The target is a thioesterase domain-containing protein from Hyphomonadaceae.

Target sequence: MTATATLQADEKLALDLMAAIRTAAETLCVPSHVDLVSVTVDVSARIEDASKASFESRIDRRTRTILFAGGSATVNGTIVMTATAVYSIRPA

Starting nanobody, numbered sequentially along its chain: QVQLQESGGGLVQAGGSLRLSCAASGSISGIDLAGWYRQAPGKQREFVAISLPNIKTYAGSVKGRFTISRDNAKNTVYLQMNSLEPEDTAVYYCNVKIERQHYWGQGTQVTVSA

Folding the sequences together gives this model.
Amino acid sequence: MTATATLQADEKLALDLMAAIRTAAETLCVPSHVDLVSVTVDVSARIEDASKASFESRIDRRTRTILFAGGSATVNGTIVMTATAVYSIRPA
Amino acid sequence: QVQLQESGGGLVQAGGSLRLSCAASGSISGIDLAGWYRQAPGKQREFVAISLPNIKTYAGSVKGRFTISRDNAKNTVYLQMNSLEPEDTAVYYCNVKIERQHYWGQGTQVTVSA
């Protein structure tokens, strides 16, 4: 069974936010890589158009083996989604 | 080759603001990644902020007080620093990635007095 091509706006935004946070985490951990351990997403406002979002993140903590990050998506000046993510740090 | 020129550092009282600039010149096809790092005396250089195409990322200690931005037409990267604290005292370095190479500025001193 093939995956459906239709995602709701909140689901698409969650994937986009996760990808953006991971890109930041990978960038900061070079030459190491990161592997996702967990993510929690909270929707805090109605999302009509995911394509208008901007993203920010914060690195909360980094040890030798674990990176903790937070992030948010903003549409029209309002935070509509937040996420927390944990990555394991894998040596290159 | 690419040269970076940092400016905007100085002495400021706690609670004050500064805006750092980092102008890139030379053969510049575009800035893929822009960032700011800082190093206080006796400490290792630490991440402050980076700007990627889709996301801006901050160290937890500066989130909400510092804002990274850039003006691509001028090939210039900025760090707006508000609500400065003595613990922000450090040499601030800009870092940019252009065509898979990283370039570093020489640093600008920021000193925050009580």

All structures here are modeled, and every effect on binding is a prediction, not a measurement.

The first variant combines L52W and T57Y in the binder's CDR2, and computed binding goes down sharply. In the starting design, L52 rests on the target's helical T23, A24 and T27, while T57 touches target A24, S57 and I59 and hydrogen-bonds to S57. The variant cannot be placed reliably, perhaps because one or both rings are too bulky.

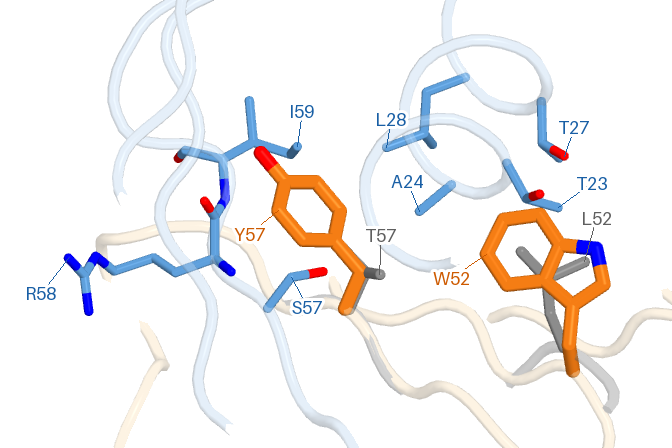
L52W and T57Y overlaid on the earlier pose near target T23, A24, T27, S57 and I59, with old side chains gray, new ones orange and target residues blue. Each close-up shows one of several predicted models, with close polar atoms joined by dashes; the description keeps to bonds found in a majority of the models.

A59G, also in CDR2, is predicted to be strongly deleterious. The alanine only grazes target R58 and I59, so its contacts hardly explain why the pose becomes uncertain. Glycine may loosen the backbone between binder Y58 and G60, which both hydrogen-bond to the target's strand.

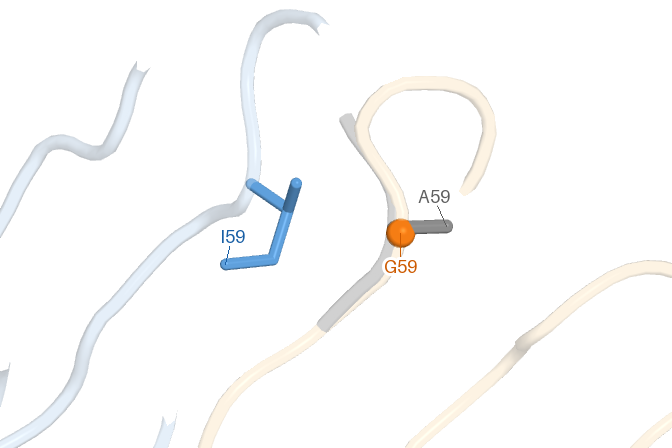
A59G overlaid on the earlier pose beside target I59.

Pairing I50R with L52S gives a large predicted loss. Binder I50 originally leans on target L28, next to the helical patch under L52. No dependable complex emerges, plausibly because charged or polar groups cover this largely nonpolar surface poorly.

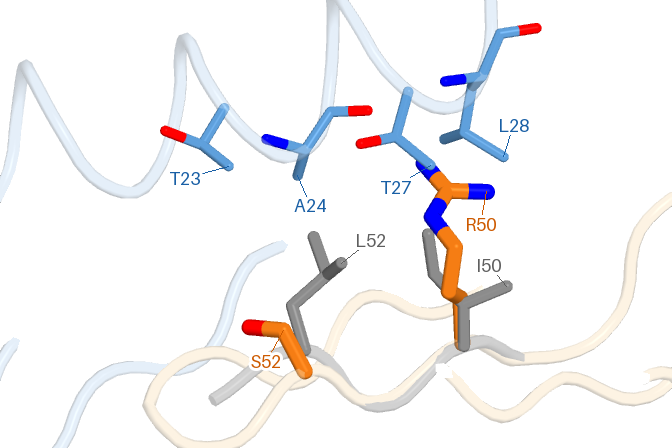
I50R and L52S superimposed on the earlier pose near target T23, A24, T27 and L28.

L33V with I50L is predicted to boost binding, and this variant becomes the working design. In CDR1, position 33 just brushes target T27 with either residue. L50 keeps the contact with target L28 and adds T27, although binder framework residue F47 loses its contact with target I59. Better coverage of the helix could explain the gain, but neither mutation is tested alone.

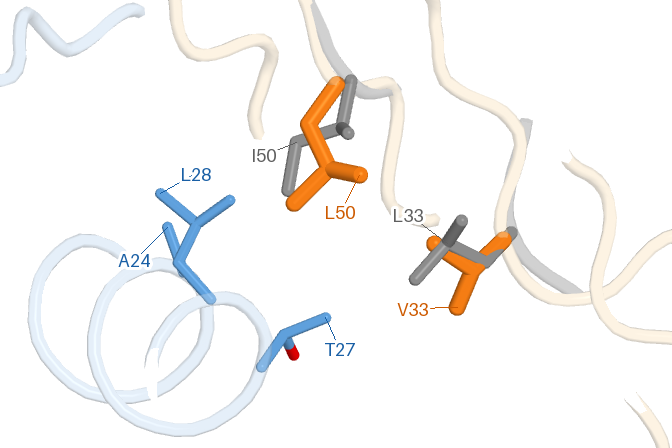
L33V and I50L with target A24, T27 and L28.

With A59D, computed binding goes up, and the aspartate is kept. Alanine lightly touches target R58 and I59, and aspartate only skims I59, so the contacts do not explain the improvement. In particular, no salt bridge to target R58 appears.

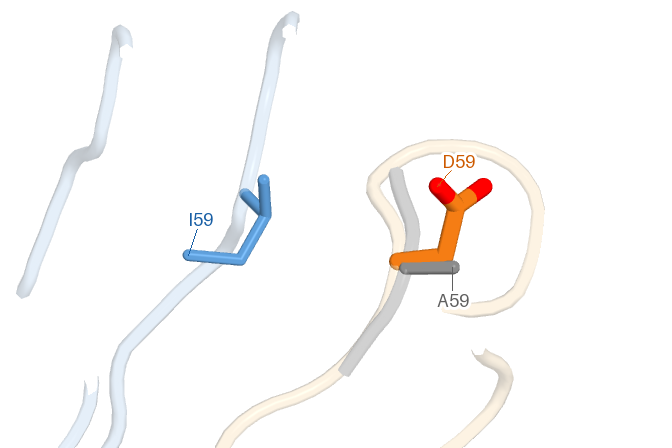
A59D beside target I59.

T57V is predicted to diminish binding. Valine has nearly the shape of threonine and still fits against target A24, S57 and I59, but it lacks a hydroxyl, and the hydrogen bond to S57 disappears. Because the packing partners stay the same, that bond is the likely source of the difference.

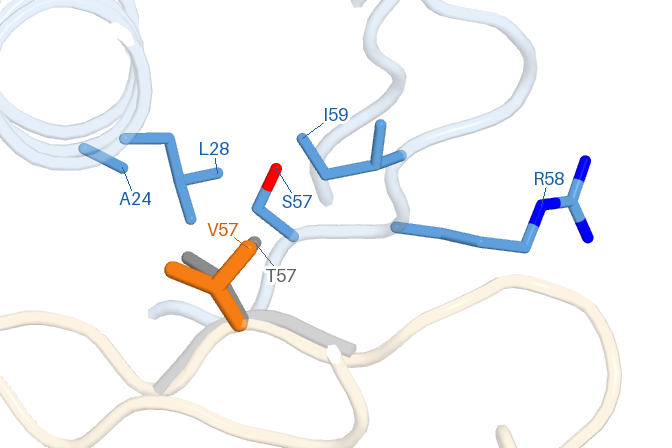
T57V among target A24, S57 and I59.

For L52Y with T57N, the result is a large predicted loss. The working design's helix contacts and hydrogen bond to target S57 give way to an uncertain pose. Tyrosine may crowd the helix, and asparagine, though polar, lacks the branched shape with which threonine both packs and bonds.

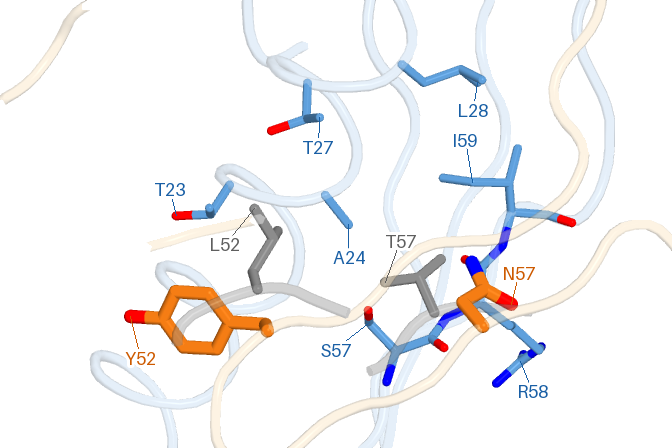
L52Y and T57N near target T23, A24, T27, S57 and I59.

T57H alone sends computed binding far down, leaving no trustworthy pose. Histidine can form hydrogen bonds, but its ring probably does not fit where threonine sits, between A24 on the target's helix and S57 and I59 on its strand.

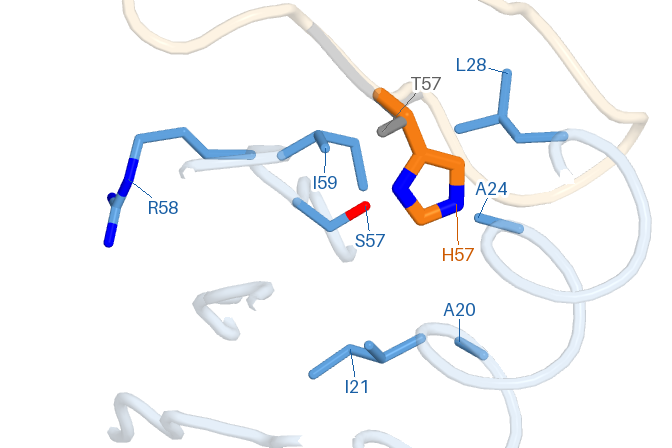
T57H laid onto the earlier pose near target A24, S57 and I59.

Together, I55N and D59A are predicted to be highly deleterious. Binder I55 spans target A20 and I21 in the helix and F55, E56 and S57 in the strand, whereas the variant has no well-defined placement. A polar amide may suit that site poorly, though the reversion at binder position 59 also gives up an earlier predicted gain.

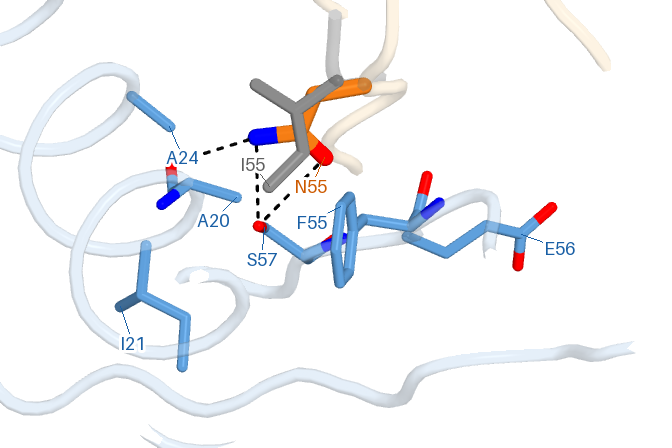
I55N among target A20, I21, F55, E56 and S57.

L52A is predicted to diminish binding greatly. Alanine keeps none of leucine's steady contacts with target T23, A24 and T27, and binder I55 also loses touch with target I21. The leucine thus seems both to cover the helix and to help seat the nearby part of CDR2.

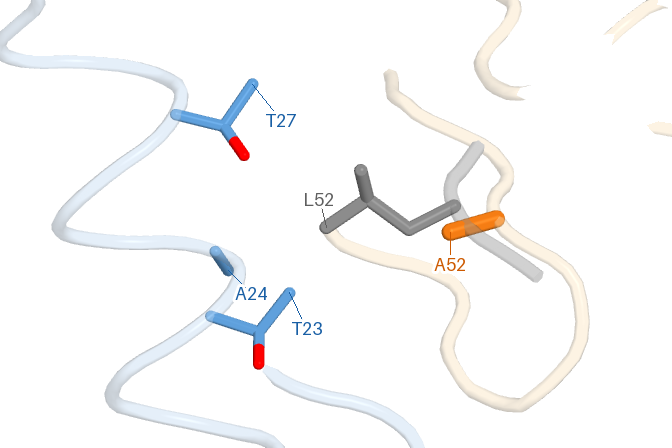
L52A opposite target T23, A24 and T27.

Computed binding goes down steeply when L50F is combined with I55K. Leucine had covered target T27 and L28, and isoleucine had bridged helix and strand, but the new contacts cannot be assigned with confidence. The ring may be too large, the lysine's charge may be costly to bury, or both.

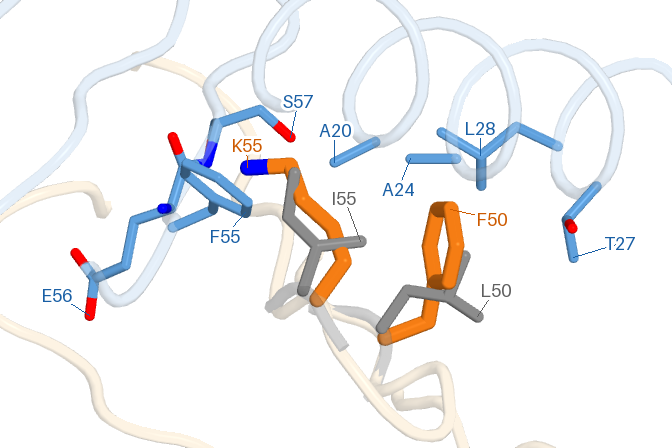
L50F and I55K overlaid on the earlier pose near target A20, T27, L28 and F55.

L50I with T57I brings a large predicted loss and no reliable pose. The first mutation restores the starting residue, which packed only against target L28. The second removes the hydroxyl that bonds to target S57, as valine did, and adds bulk that may be hard to accommodate.

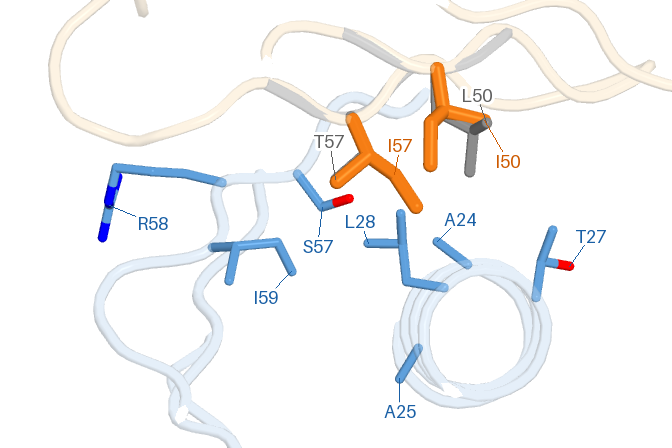
L50I and T57I superimposed on the earlier pose near target A24, T27, L28, S57 and I59.

L52F is predicted to be severely deleterious. Phenylalanine is hydrophobic too, yet it yields no convincing arrangement over target T23, A24 and T27. Read alongside L52A, this suggests that the site selects for size and shape as well as nonpolar character.

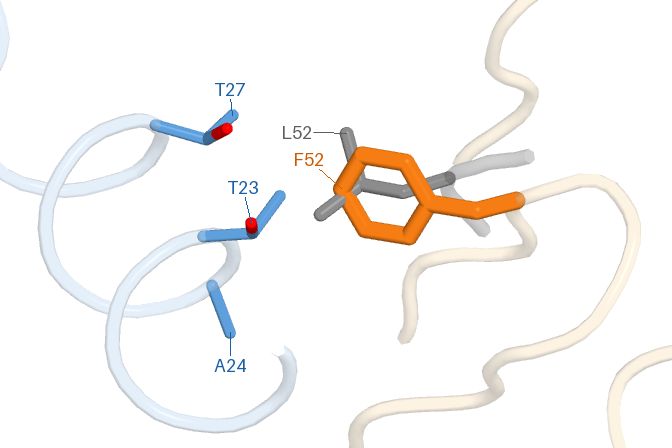
L52F facing target T23, A24 and T27.

With L50V, computed binding goes down by a wide margin, and the pose is again doubtful. Valine is shorter than leucine and, like isoleucine, branches close to the backbone. Leucine's more distant branch may be what lets it reach both T27 and L28 on the target.

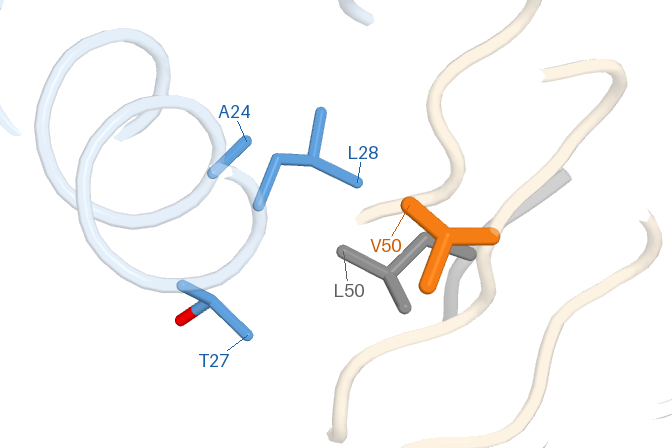
L50V near target A24, T27 and L28.

I55V and K56T together are predicted to diminish binding sharply, and the binder's placement is unresolved. Valine trims a side chain that spans the target's helix and strand. Binder K56 bonds to target S57 through its backbone, which threonine could in principle also do, but the two effects cannot be separated.

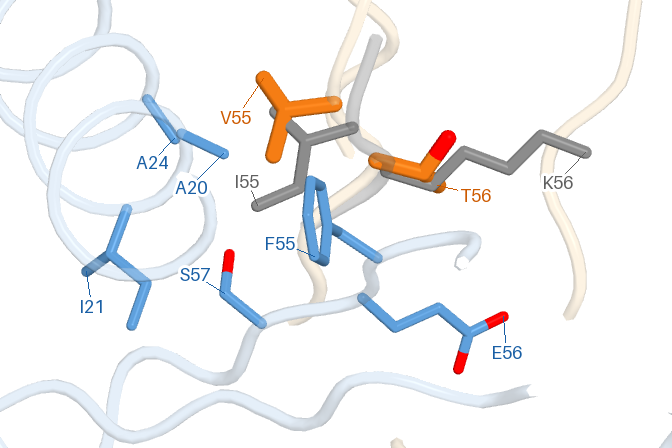
I55V and K56T laid onto the earlier pose near target A20, I21, F55, E56 and S57.

L52V with I55L produces a large predicted loss. V52 makes no lasting contact with the helix that leucine covered. L55 retains target A20, F55 and E56 but trades I21 and S57 for T23 and A24. Even conservative aliphatic exchanges can evidently rearrange the packing.

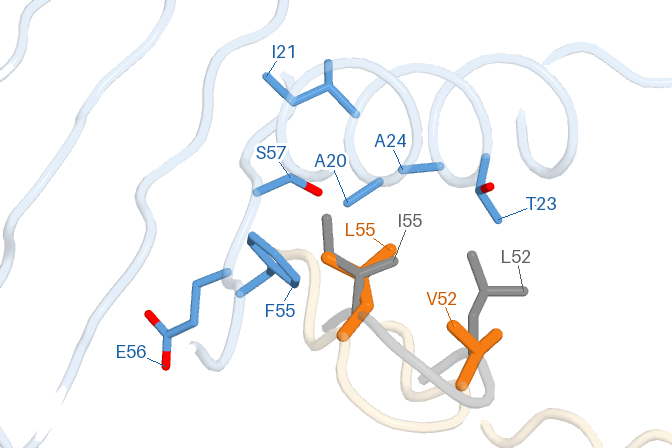
L52V and I55L among target A20, I21, T23, A24, F55 and S57.

V33S with N54R is predicted to be beneficial, and both mutations join the working design. Serine gives up valine's faint contact with target T27. Where N54 only grazed target A20 and F55, R54 lies against F55 and hydrogen-bonds to the backbone of A53 in a target loop. Arginine's long stem and hydrogen-donating tip suit these two roles and plausibly supply the gain, although V33S may contribute.

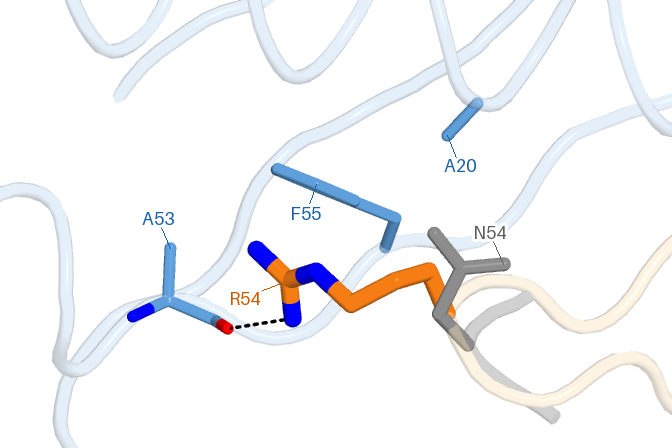
N54R with target A20, A53 and F55.

The best design carries L33S, I50L, N54R and A59D, a large predicted gain over the start.

Its sequence: QVQLQESGGGLVQAGGSLRLSCAASGSISGIDSAGWYRQAPGKQREFVALSLPRIKTYDGSVKGRFTISRDNAKNTVYLQMNSLEPEDTAVYYCNVKIERQHYWGQGTQVTVSA

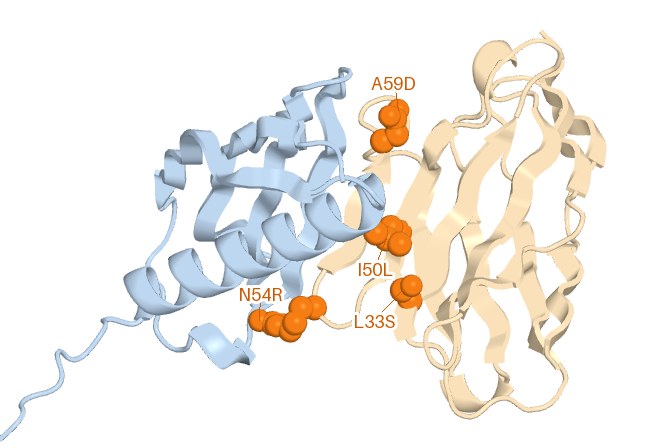
The final complex, with the target pale blue, the binder pale orange and side chains that differ from the start as orange spheres.

The predictions favor a binder that pairs with the target's strand while covering the neighboring helix. The backbones of binder K56, Y58 and G60 bond along target F55, S57 and I59. From the framework, K63 forms a salt bridge with target E56 and rests on R58, and F47 touches both target L28 and I59 in the final model.

Within CDR2, the preferred side chains are leucines at 50 and 52 against the helix, isoleucine at 55 between helix and strand, and threonine at 57 for compact packing plus a hydrogen bond. Predicted gains come with aspartate at 59 and with arginine at 54 accompanied by serine at 33. The models disfavor glycine at 59 and loss of threonine at 57, as well as variants that bring aromatic, shorter, polar or charged residues into the aliphatic patch formed by binder positions 50, 52 and 55.